How does an antibody grip a surface where acidic and basic side chains lie among methionines, prolines and the exposed backbone of glycine-rich loops? Charged groups need partners to replace the water they give up, while nonpolar patches need a close fit. This is the problem posed by a site on a putative acetyltransferase from Rhodobacterales.

Target sequence: MIVRPATPDDAPACAGIVSAWIEATDWMPGGPSRDDLEAMMRKGFPIREAWVAETEDGEIAGYLSMRPHEDHIIGLYTSEPGSGAGKALLDHAKGKRDYLQLNSHLPNRAAHRFYEREGFVMVEQDLEGTDGVPEVRMEWRR

Starting antibody Fv: VH: QVQLQESGPGLVKPSQTLSLTCSFSGFSLSSKRDFAGWIRQPSGKGLEWLAYITGADFTAYNPSLKSRLTISKDTSKNQVSLKITSVTAADTAVYFCARVYGGQFAYWGQGTLVTVSS VL: DIQMTQSTSSLSASVGDRVTITCRASQRLEDNLAWYQQKPGKAVKLLIYYADMLASGVPSRFSGSGSGTDYTLTISSLQQEDFATYFCQQYESLPVTFGQGTKLEIK

This is the structural model for those sequences.
């Protein structure tokens, strides 16, 4: 698994990963279309800290993006659970800093287990998201 | 074609509970992906968001009004409802329902005027 | 709460003019900004979302721009049907909030 900077050309694959996750997730409200996600990512990848996990075959297995000028993950998605892409991306983000935070959807128990295994702790609950789904805030410290 | 229509009492006395209903056509509220919100506009003033409800029954409320607001849905009637308790003249406004998309309001009803007066 | 400010409450223009309406946020948005059109007797209409994406069925003379705290709605050639009140709205955080509105009047 190779972690490298995301480019606008990665937007179609990354949008596909997010769109597939939304479609598979029963509690997730209707979100941006695949085309909207792609346009948003083409715009955002040049101006944010964003990384892709790439297989030896050149397939995009996941991506991570950060809020500018903050230690805040705003997106972490992988195509296959348990592939190691999520850990590779997260280890890369940890290697650059001593602190990370994120908000995760309250119903997303799989994400909570992953982040806890990766050393994050839940520090705040019952936050409200703009998509209408409650969130939790999690932190990691070196 | 997606359409939303507000229904309300027109006139409500102070201290009473205001009840509003939004009826949807052109889609079904039985889908987990469909959800609605309420916005109001006092005469000659700006828009104020009140509440959302999602297809998974998660709710969010404007903190300034949260203690007085209740949003609910009835999927069998394809309706979303809002209650506002203990109304005052400050609650006089046009009330809109809207279909919500990622925090923005993609489709709006035409609004229903509610006046709070003795 | 994020405050949204539209510094111009009323604007007069003629058919064919290029019109700009500005909106400022009290803190940075990650382009989670929408523009709406409100006409008397009509449902409010979404024009622009994600700062610069044109909503379905909206004429191409409408465009959005800006980033961070400063955002602009542009009408490239004003038409008779465009006189209305225009609102910006942030959806970066709850509570979602709206600008006070800019009323566009045709001379």
């Amino acid at each position: 698994m190779i972690v490298r900077p995301a480019t606008p050309d990665d937007a179609p694959a990354c949008a596909g990963i997010v769109s597939a996750w939304i479609e598979a997730t029963d509690w997730m409200p209707g979100g941006p279309s695949r085309d909207d996600l792609e346009a948003m990512m083409r715009k955002g990848f040049p101006i944010r800290e964003a990384w892709v996990a790439e297989t030896e075959d050149g397939e995009i297995a996941g991506y991570l993006s950060m809020r500018p000028h903050e230690d805040h993950i705003i997106g972490l998605y992988t195509s296959e659970p348990g592939s190691g892409a999520g850990k590779a991306l997260l280890d890369h983000a940890k290697g650059k800093r001593d602190y990370l935070q994120l908000n995760s959807h309250l119903p997303n128990r799989a994400a909570h287990r992953f982040y806890e295994r990766e050393g994050f702790v839940m520090v705040e609950q019952d936050l409200e998201g703009t998509d209408g789904v409650p969130e939790v805030r999690m932190e990691w410290r070196r | 074609q997606v359409q939303l229509q507000e229904s309300g009492p027109g006139l409500v006395k102070p201290s009473q509970t205001l009840s509003l209903t939004c009826s949807f056509s052109g889609f079904s509220l039985s889908s987990k992906r469909d959800f609605a919100g309420w916005i109001r506009q006092p005469s000659g003033k700006g828009l104020e968001w009140l509440a959302y409800i999602t297809g998974a029954d998660f709710t969010a409320y404007n903190p300034s009004l949260k203690s007085r607001l209740t949003i609910s849905k009835d999927t069998s009637k394809n309706q979303v409802s809002l209650k506002i308790t203990s109304v005052t003249a400050a609650d006089t406004a046009v009330y809109f329902c809207a279909r919500v998309y990622g925090g923005q309001f993609a489709y709006w009803g035409q609004g229903t005027l509610v006046t709070v007066s003795s | 709460d994020i405050q949204m400010t539209q510094s111009t409450s009323s604007l007069s223009a003629s058919v064919g003019d290029r019109v700009t309406i500005t909106c400022r946020a009290s803190q940075r948005l990650e382009d989670n900004l929408a523009w709406y059109q409100q006409k008397p007797g009509k449902a409010v209409k979404l024009l622009i979302y994600y700062a610069d994406m044109l909503a379905s069925g909206v004429p191409s003379r409408f465009s959005g721009s800006g980033s961070g705290t400063d955002y602009t709605l542009t009408i490239s050639s004003l038409q008779q049907e465009d006189f209305a009140t225009y609102f910006c709205q942030q959806y970066e955080s709850l509570p979602v909030t709206f600008g006070q509105g800019t009323k566009l009047e045709i001379k």

Every structure and outcome here comes from a computer prediction, and none is measured in a laboratory. Numbering is sequential along each chain. Antibody residues are marked VH or VL, and residues with no chain label belong to the target.

Problem: What happens when VH R33Q replaces an arginine in CDR-H1 with a neutral amide?

Solution: Predicted affinity is far lower. VH R33 forms a salt bridge with target E23, hydrogen-bonds to the backbone of I22 and G30, and packs against these residues. With glutamine, the antibody cannot be placed reliably. Arginine's charge and reach probably both matter at this helix end.

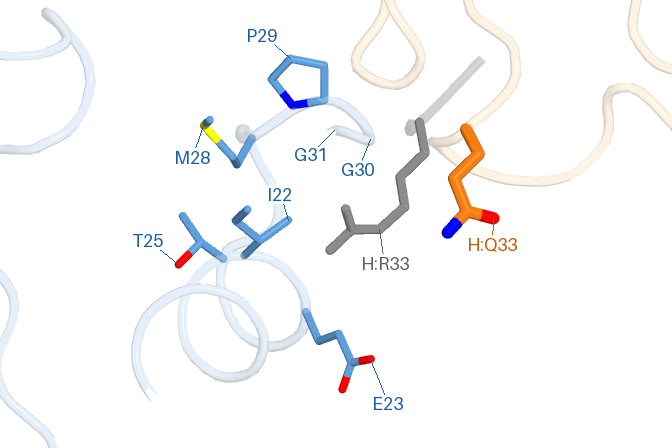
VH R33Q is shown near target I22, E23 and G30, with the old side chain gray, the new one orange and target residues blue. These views use one predicted model apiece and draw its polar contacts as dashes; only those that persist from model to model count as bonds in the text.

Problem: How does a small hydroxyl side chain fare at the same position, in VH R33S?

Solution: It is strongly disfavored by the calculation relative to the starting design. No dependable binding arrangement emerges. Serine, like glutamine, can hydrogen-bond but cannot form the salt bridge to E23, which suggests that polarity alone is not enough here.

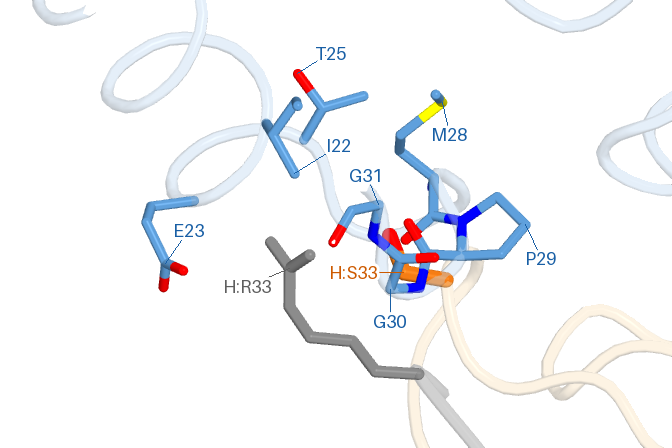
VH R33S is laid onto the earlier design's pose, beside target I22, E23 and G30.

Problem: One residue earlier in CDR-H1, what does VH K32V do?

Solution: This variant is expected to be a much weaker binder. VH K32 rests against target D26, whereas valine's contacts are uncertain. A flexible, positive side chain may suit this acidic neighbor better than a short, branched one, though that modest contact hardly explains so large a loss.

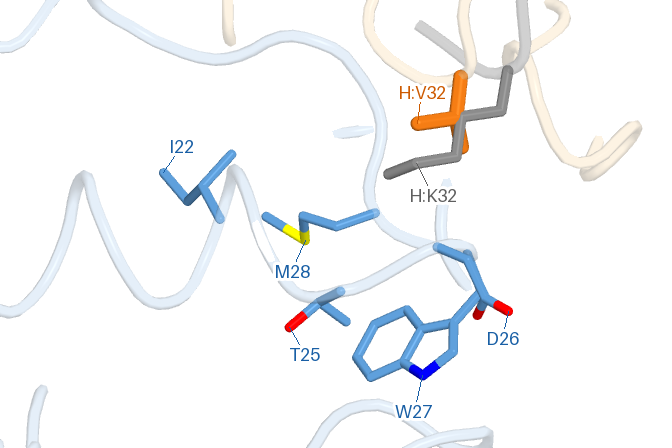
VH K32V is shown with target T25, D26 and W27.

Problem: In CDR-L3, VL E92Y trades an acid for a phenol. How does it compare with the starting design?

Solution: The mutation is predicted to be neutral and is not kept. The salt bridge from VL E92 to target R67 gives way to a hydrogen bond from tyrosine, and VL E30 gains a salt bridge to R67. The arginine still has an acidic partner, which may be why the exchange comes out even.

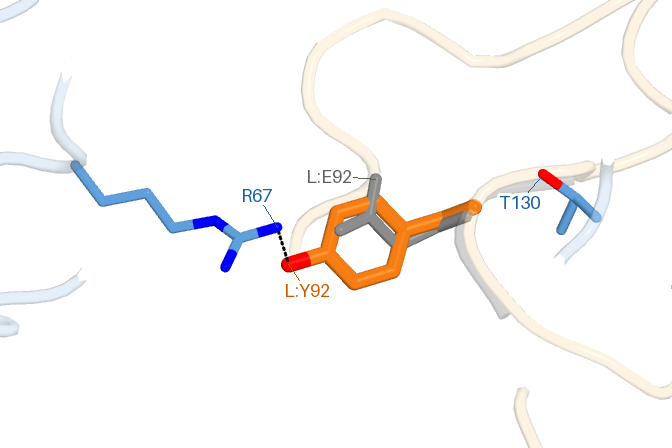
VL E92Y is shown with target R67 and T130.

Problem: What if all three heavy-chain loops change together, in VH K32T/A60Y/Y101E?

Solution: The combination is predicted to be highly deleterious. Beforehand, VH K32 lies against D26, VH A60 only grazes E128, and VH Y101 covers G31 and P32 while hydrogen-bonding to the backbone of S33. The variant has no trustworthy placement, so the loss cannot be assigned to any one mutation.

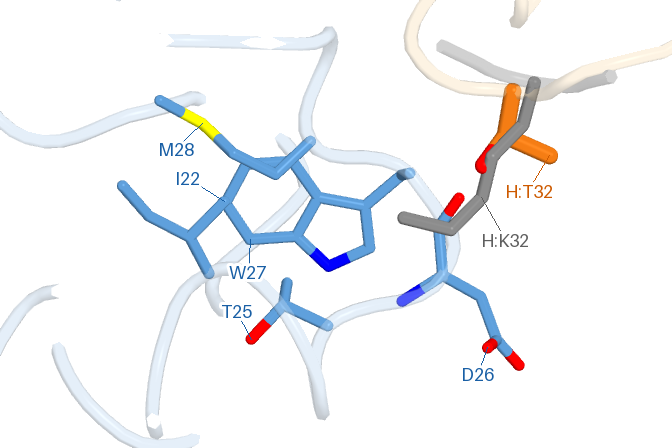
VH K32T is laid onto the earlier design's pose, near target T25, D26 and W27.

Problem: What is the effect of exchanging an acid for a ring in CDR-L2, with VL D52Y?

Solution: Predicted affinity falls sharply. VL D52 pairs with the positive charge of K43 on a target helix, and with tyrosine the complex becomes ill-defined. Losing that salt bridge is a likely cause, although the ring's bulk could contribute.

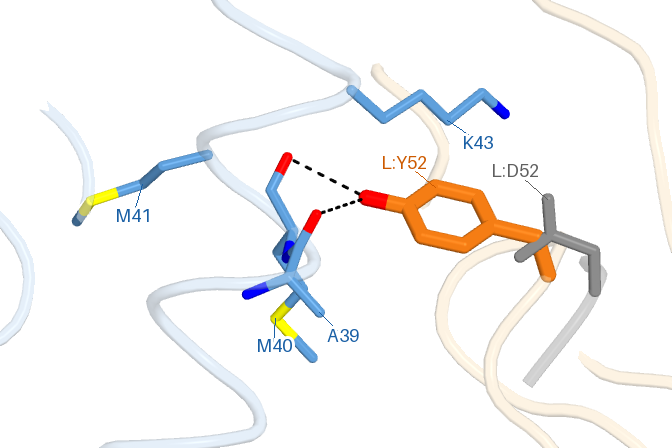
VL D52Y is shown with target A39, M40 and K43.

Problem: VL E30D keeps the charge of a CDR-L1 residue and shortens it by one carbon. What follows?

Solution: The variant is expected to be a weaker binder. VL E30 forms a salt bridge with R48 and lies along R67 and P68. Aspartate may be too short to do the same, but its position is too uncertain to confirm this.

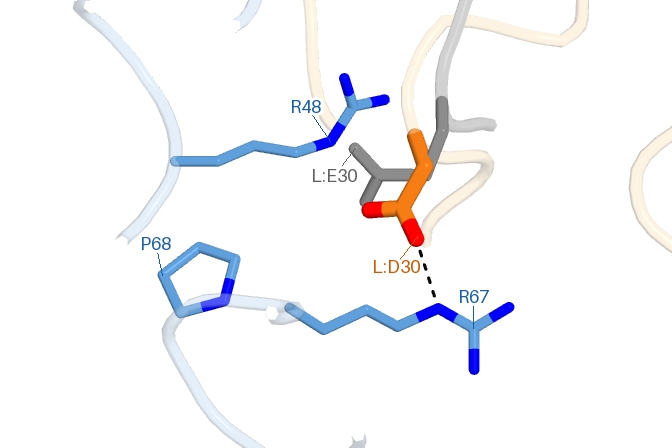
VL E30D is shown with target R48, R67 and P68.

Problem: What does adding a hydroxyl to a CDR-H2 ring do, as in VH F58Y?

Solution: The calculation strongly disfavors it. VH F58 sits against a nonpolar patch made of P107, V133 and P134, while the tyrosine variant finds no convincing fit. Plausibly the hydroxyl lacks room, or would be buried without a hydrogen-bond partner.

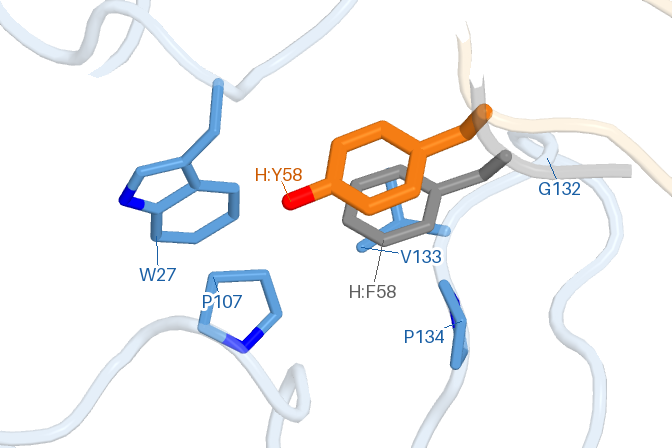
VH F58Y is shown with target P107, V133 and P134.

Problem: Back in CDR-L3 of the starting design, how does VL E92F fare?

Solution: It is predicted to be beneficial, and this variant becomes the best design so far. Phenylalanine lies against R67 in place of the glutamate's salt bridge, and VL E30 again pairs with that arginine. Tyrosine brings the same new pairing without a gain, so the advantage may come from a purely nonpolar ring meeting the arginine side chain.

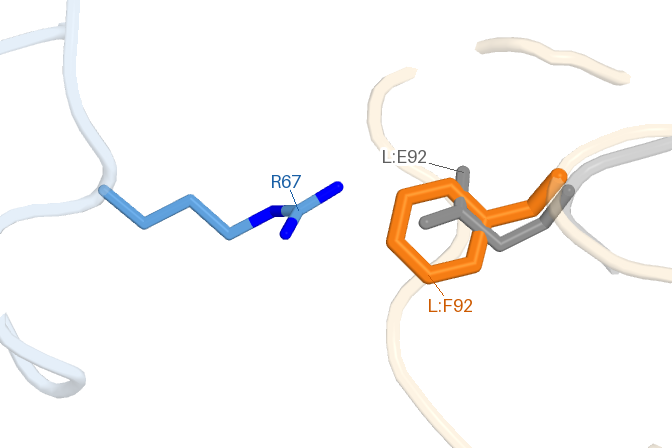
VL E92F is shown with target R67.

Problem: With VL F92 in place, what comes of VL Y50M in CDR-L2?

Solution: Predicted affinity is much lower. VL Y50 presses against target M40, and with methionine no reliable interface is modelled. Aromatic rings often pair well with methionine, and a flexible chain may be a poor substitute for that broad, rigid face.

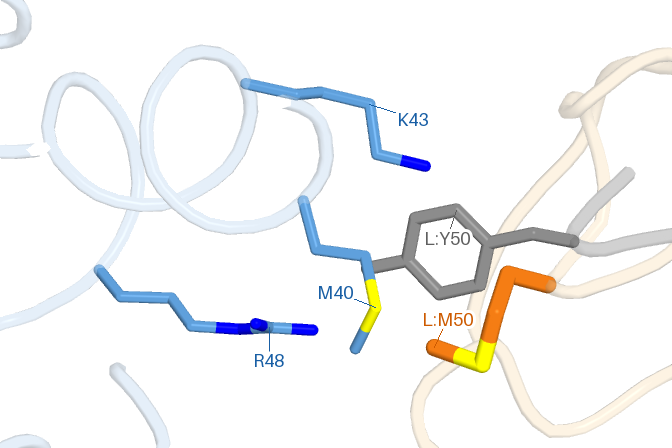
VL Y50M is shown with target M40, K43 and R48.

Problem: In CDR-H3, VH Y101Q turns a ring into an amide. Which way does the prediction move?

Solution: The variant is expected to be a stronger binder, and the mutation is carried forward. VH Y101 lies over G31 and P32 and hydrogen-bonds to the backbone of G31 and S33, yet glutamine makes no lasting contact with the target. The contacts do not explain this gain.

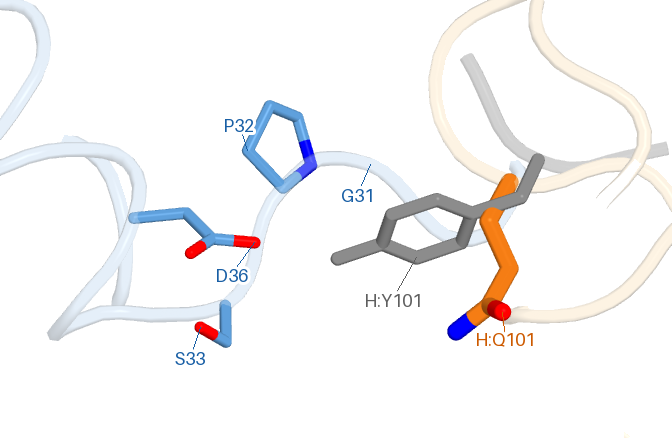
VH Y101Q is shown with target G31, P32 and S33.

Problem: How does the best design so far respond to VH K32V/Y61R together with VL E30Y?

Solution: The set is predicted to be severely deleterious. VH V32 still meets D26, and VH R61, like the tyrosine before it, only brushes E128. VL Y30 stays against R67 but lacks the glutamate's salt bridges to R48 and R67.

Elsewhere, VH R33 loses its salt bridge to E23 and gains hydrogen bonds to the backbone of T25 and M28, while VH A56 leaves W27 and VH A60 settles against E128. Lost charge pairing is a plausible cause, but VH K32V is already disfavored alone, so the blame cannot be apportioned.

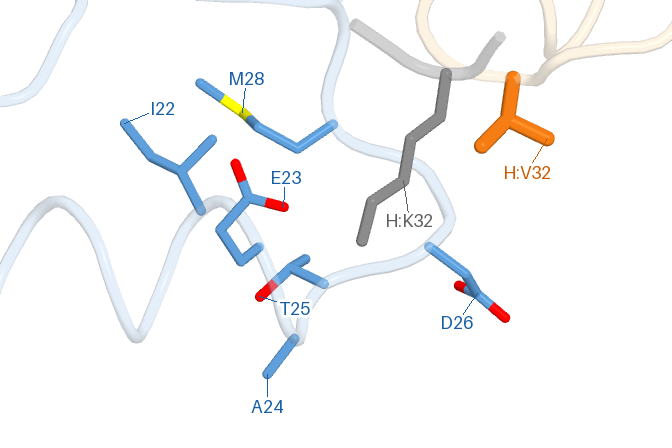
VH K32V is shown with target E23, T25 and D26.

Problem: What about VH K32Y/R33H in CDR-H1, combined with VL Y50Q in CDR-L2?

Solution: A far weaker binder is expected. In the best design so far, VH K32 touches D26, VH R33 engages E23 and G30, and VL Y50 lies against M40 and K43. The replacements cannot be located with confidence. Other mutations at each position fare badly alone, so any of these could contribute.

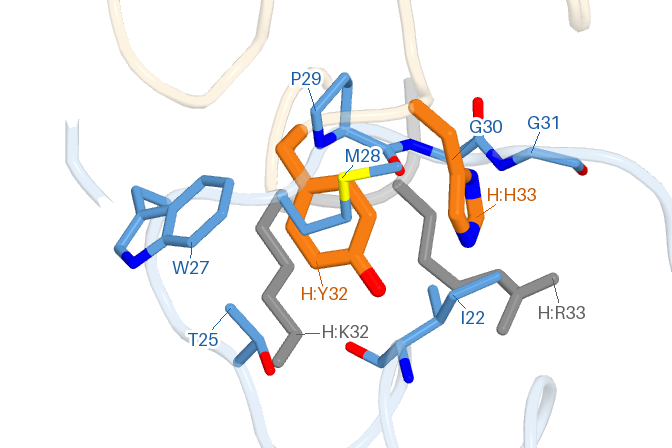
VH K32Y/R33H is laid onto the earlier design's pose, near target I22, M28, P29 and G30.

Problem: VL M53F puts a ring in place of a flexible CDR-L2 side chain. What is the result?

Solution: Predicted affinity is higher, and the mutation joins VL E92F and VH Y101Q. Methionine contacts A39 and M40, and phenylalanine keeps these contacts while extending to D36. The ring probably covers this face of the helix more fully.

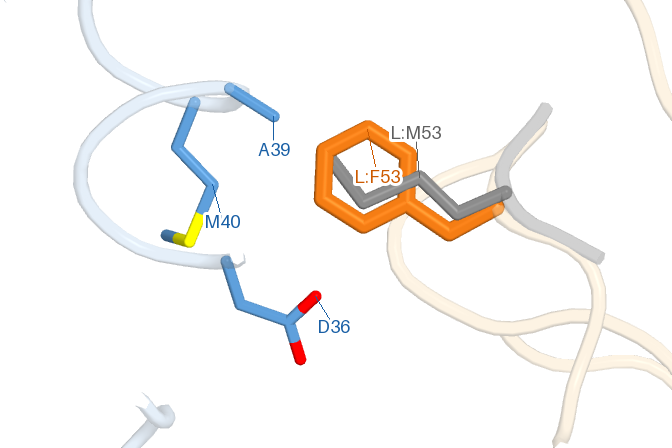
VL M53F is shown with target D36, A39 and M40.

Problem: What happens when VH D34F/G103H and VL L94Y bring rings into CDR-H1, CDR-H3 and CDR-L3?

Solution: The combination is favored by the calculation and is kept. VH D34 has no persistent target contact, and its replacement just reaches P29. VH G103 only skims T130, whereas histidine fits against P32 and D131. VL L94 spans E128, G129 and T130, while tyrosine rests on E128 alone, a residue that VH A60 now packs against too. The histidine's added contact may help, but no variant separates these mutations.

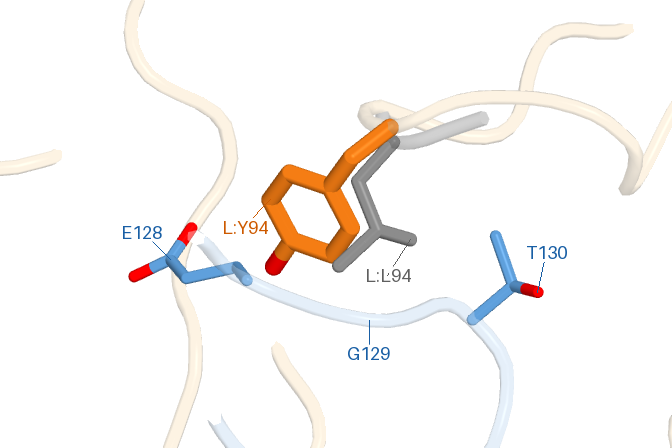
VL L94Y is shown with target E128, G129 and T130.

The best design overall carries VH D34F/Y101Q/G103H and VL M53F/E92F/L94Y. Its predicted affinity is far higher than that of the starting design, and its interface is modelled with confidence.

Final sequence: VH: QVQLQESGPGLVKPSQTLSLTCSFSGFSLSSKRFFAGWIRQPSGKGLEWLAYITGADFTAYNPSLKSRLTISKDTSKNQVSLKITSVTAADTAVYFCARVQGHQFAYWGQGTLVTVSS VL: DIQMTQSTSSLSASVGDRVTITCRASQRLEDNLAWYQQKPGKAVKLLIYYADFLASGVPSRFSGSGSGTDYTLTISSLQQEDFATYFCQQYFSYPVTFGQGTKLEIK

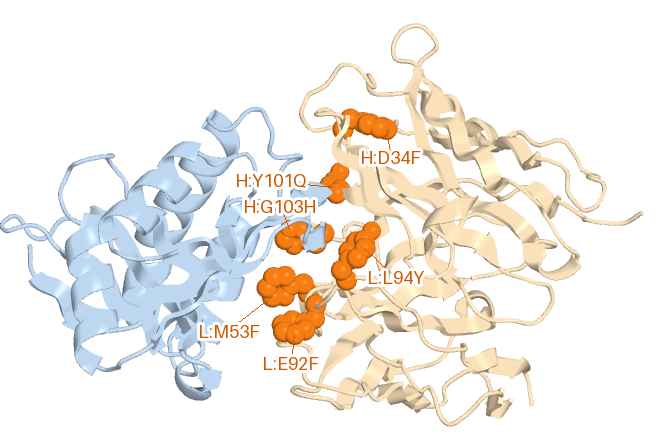
The whole final complex is shown with the target pale blue, the binder pale orange and the side chains that differ from the start as orange spheres.

What, then, does this target want from a binder? The predictions favor arginine at VH 33, which in the final model hydrogen-bonds to the backbone of I22, E23, T25 and M28. They also favor keeping lysine at VH 32, although its role is less clear. Facing the target's basic residues, they favor acids: glutamate at VL 30 for R48 and R67, and aspartate at VL 52 for K43, which the untested VL D31 also engages.

For packing, the predictions favor aromatic rings: phenylalanine at VH 58 against P107, V133 and P134, tyrosine at VL 50 and phenylalanine at VL 53 on the helix bearing M40, and phenylalanine at VL 92 against R67. VH F34, VH H103 and VL Y94 are supported only as a group, and at VH 101 glutamine is preferred to tyrosine.

The calculations argue against replacing the basic residues of CDR-H1, shortening VL E30, putting a ring in place of VL D52, or giving up the ring of VL Y50. They also warn against treating tyrosine and phenylalanine as interchangeable, since the extra hydroxyl erases the predicted gain at VL 92 and carries a large predicted cost at VH 58.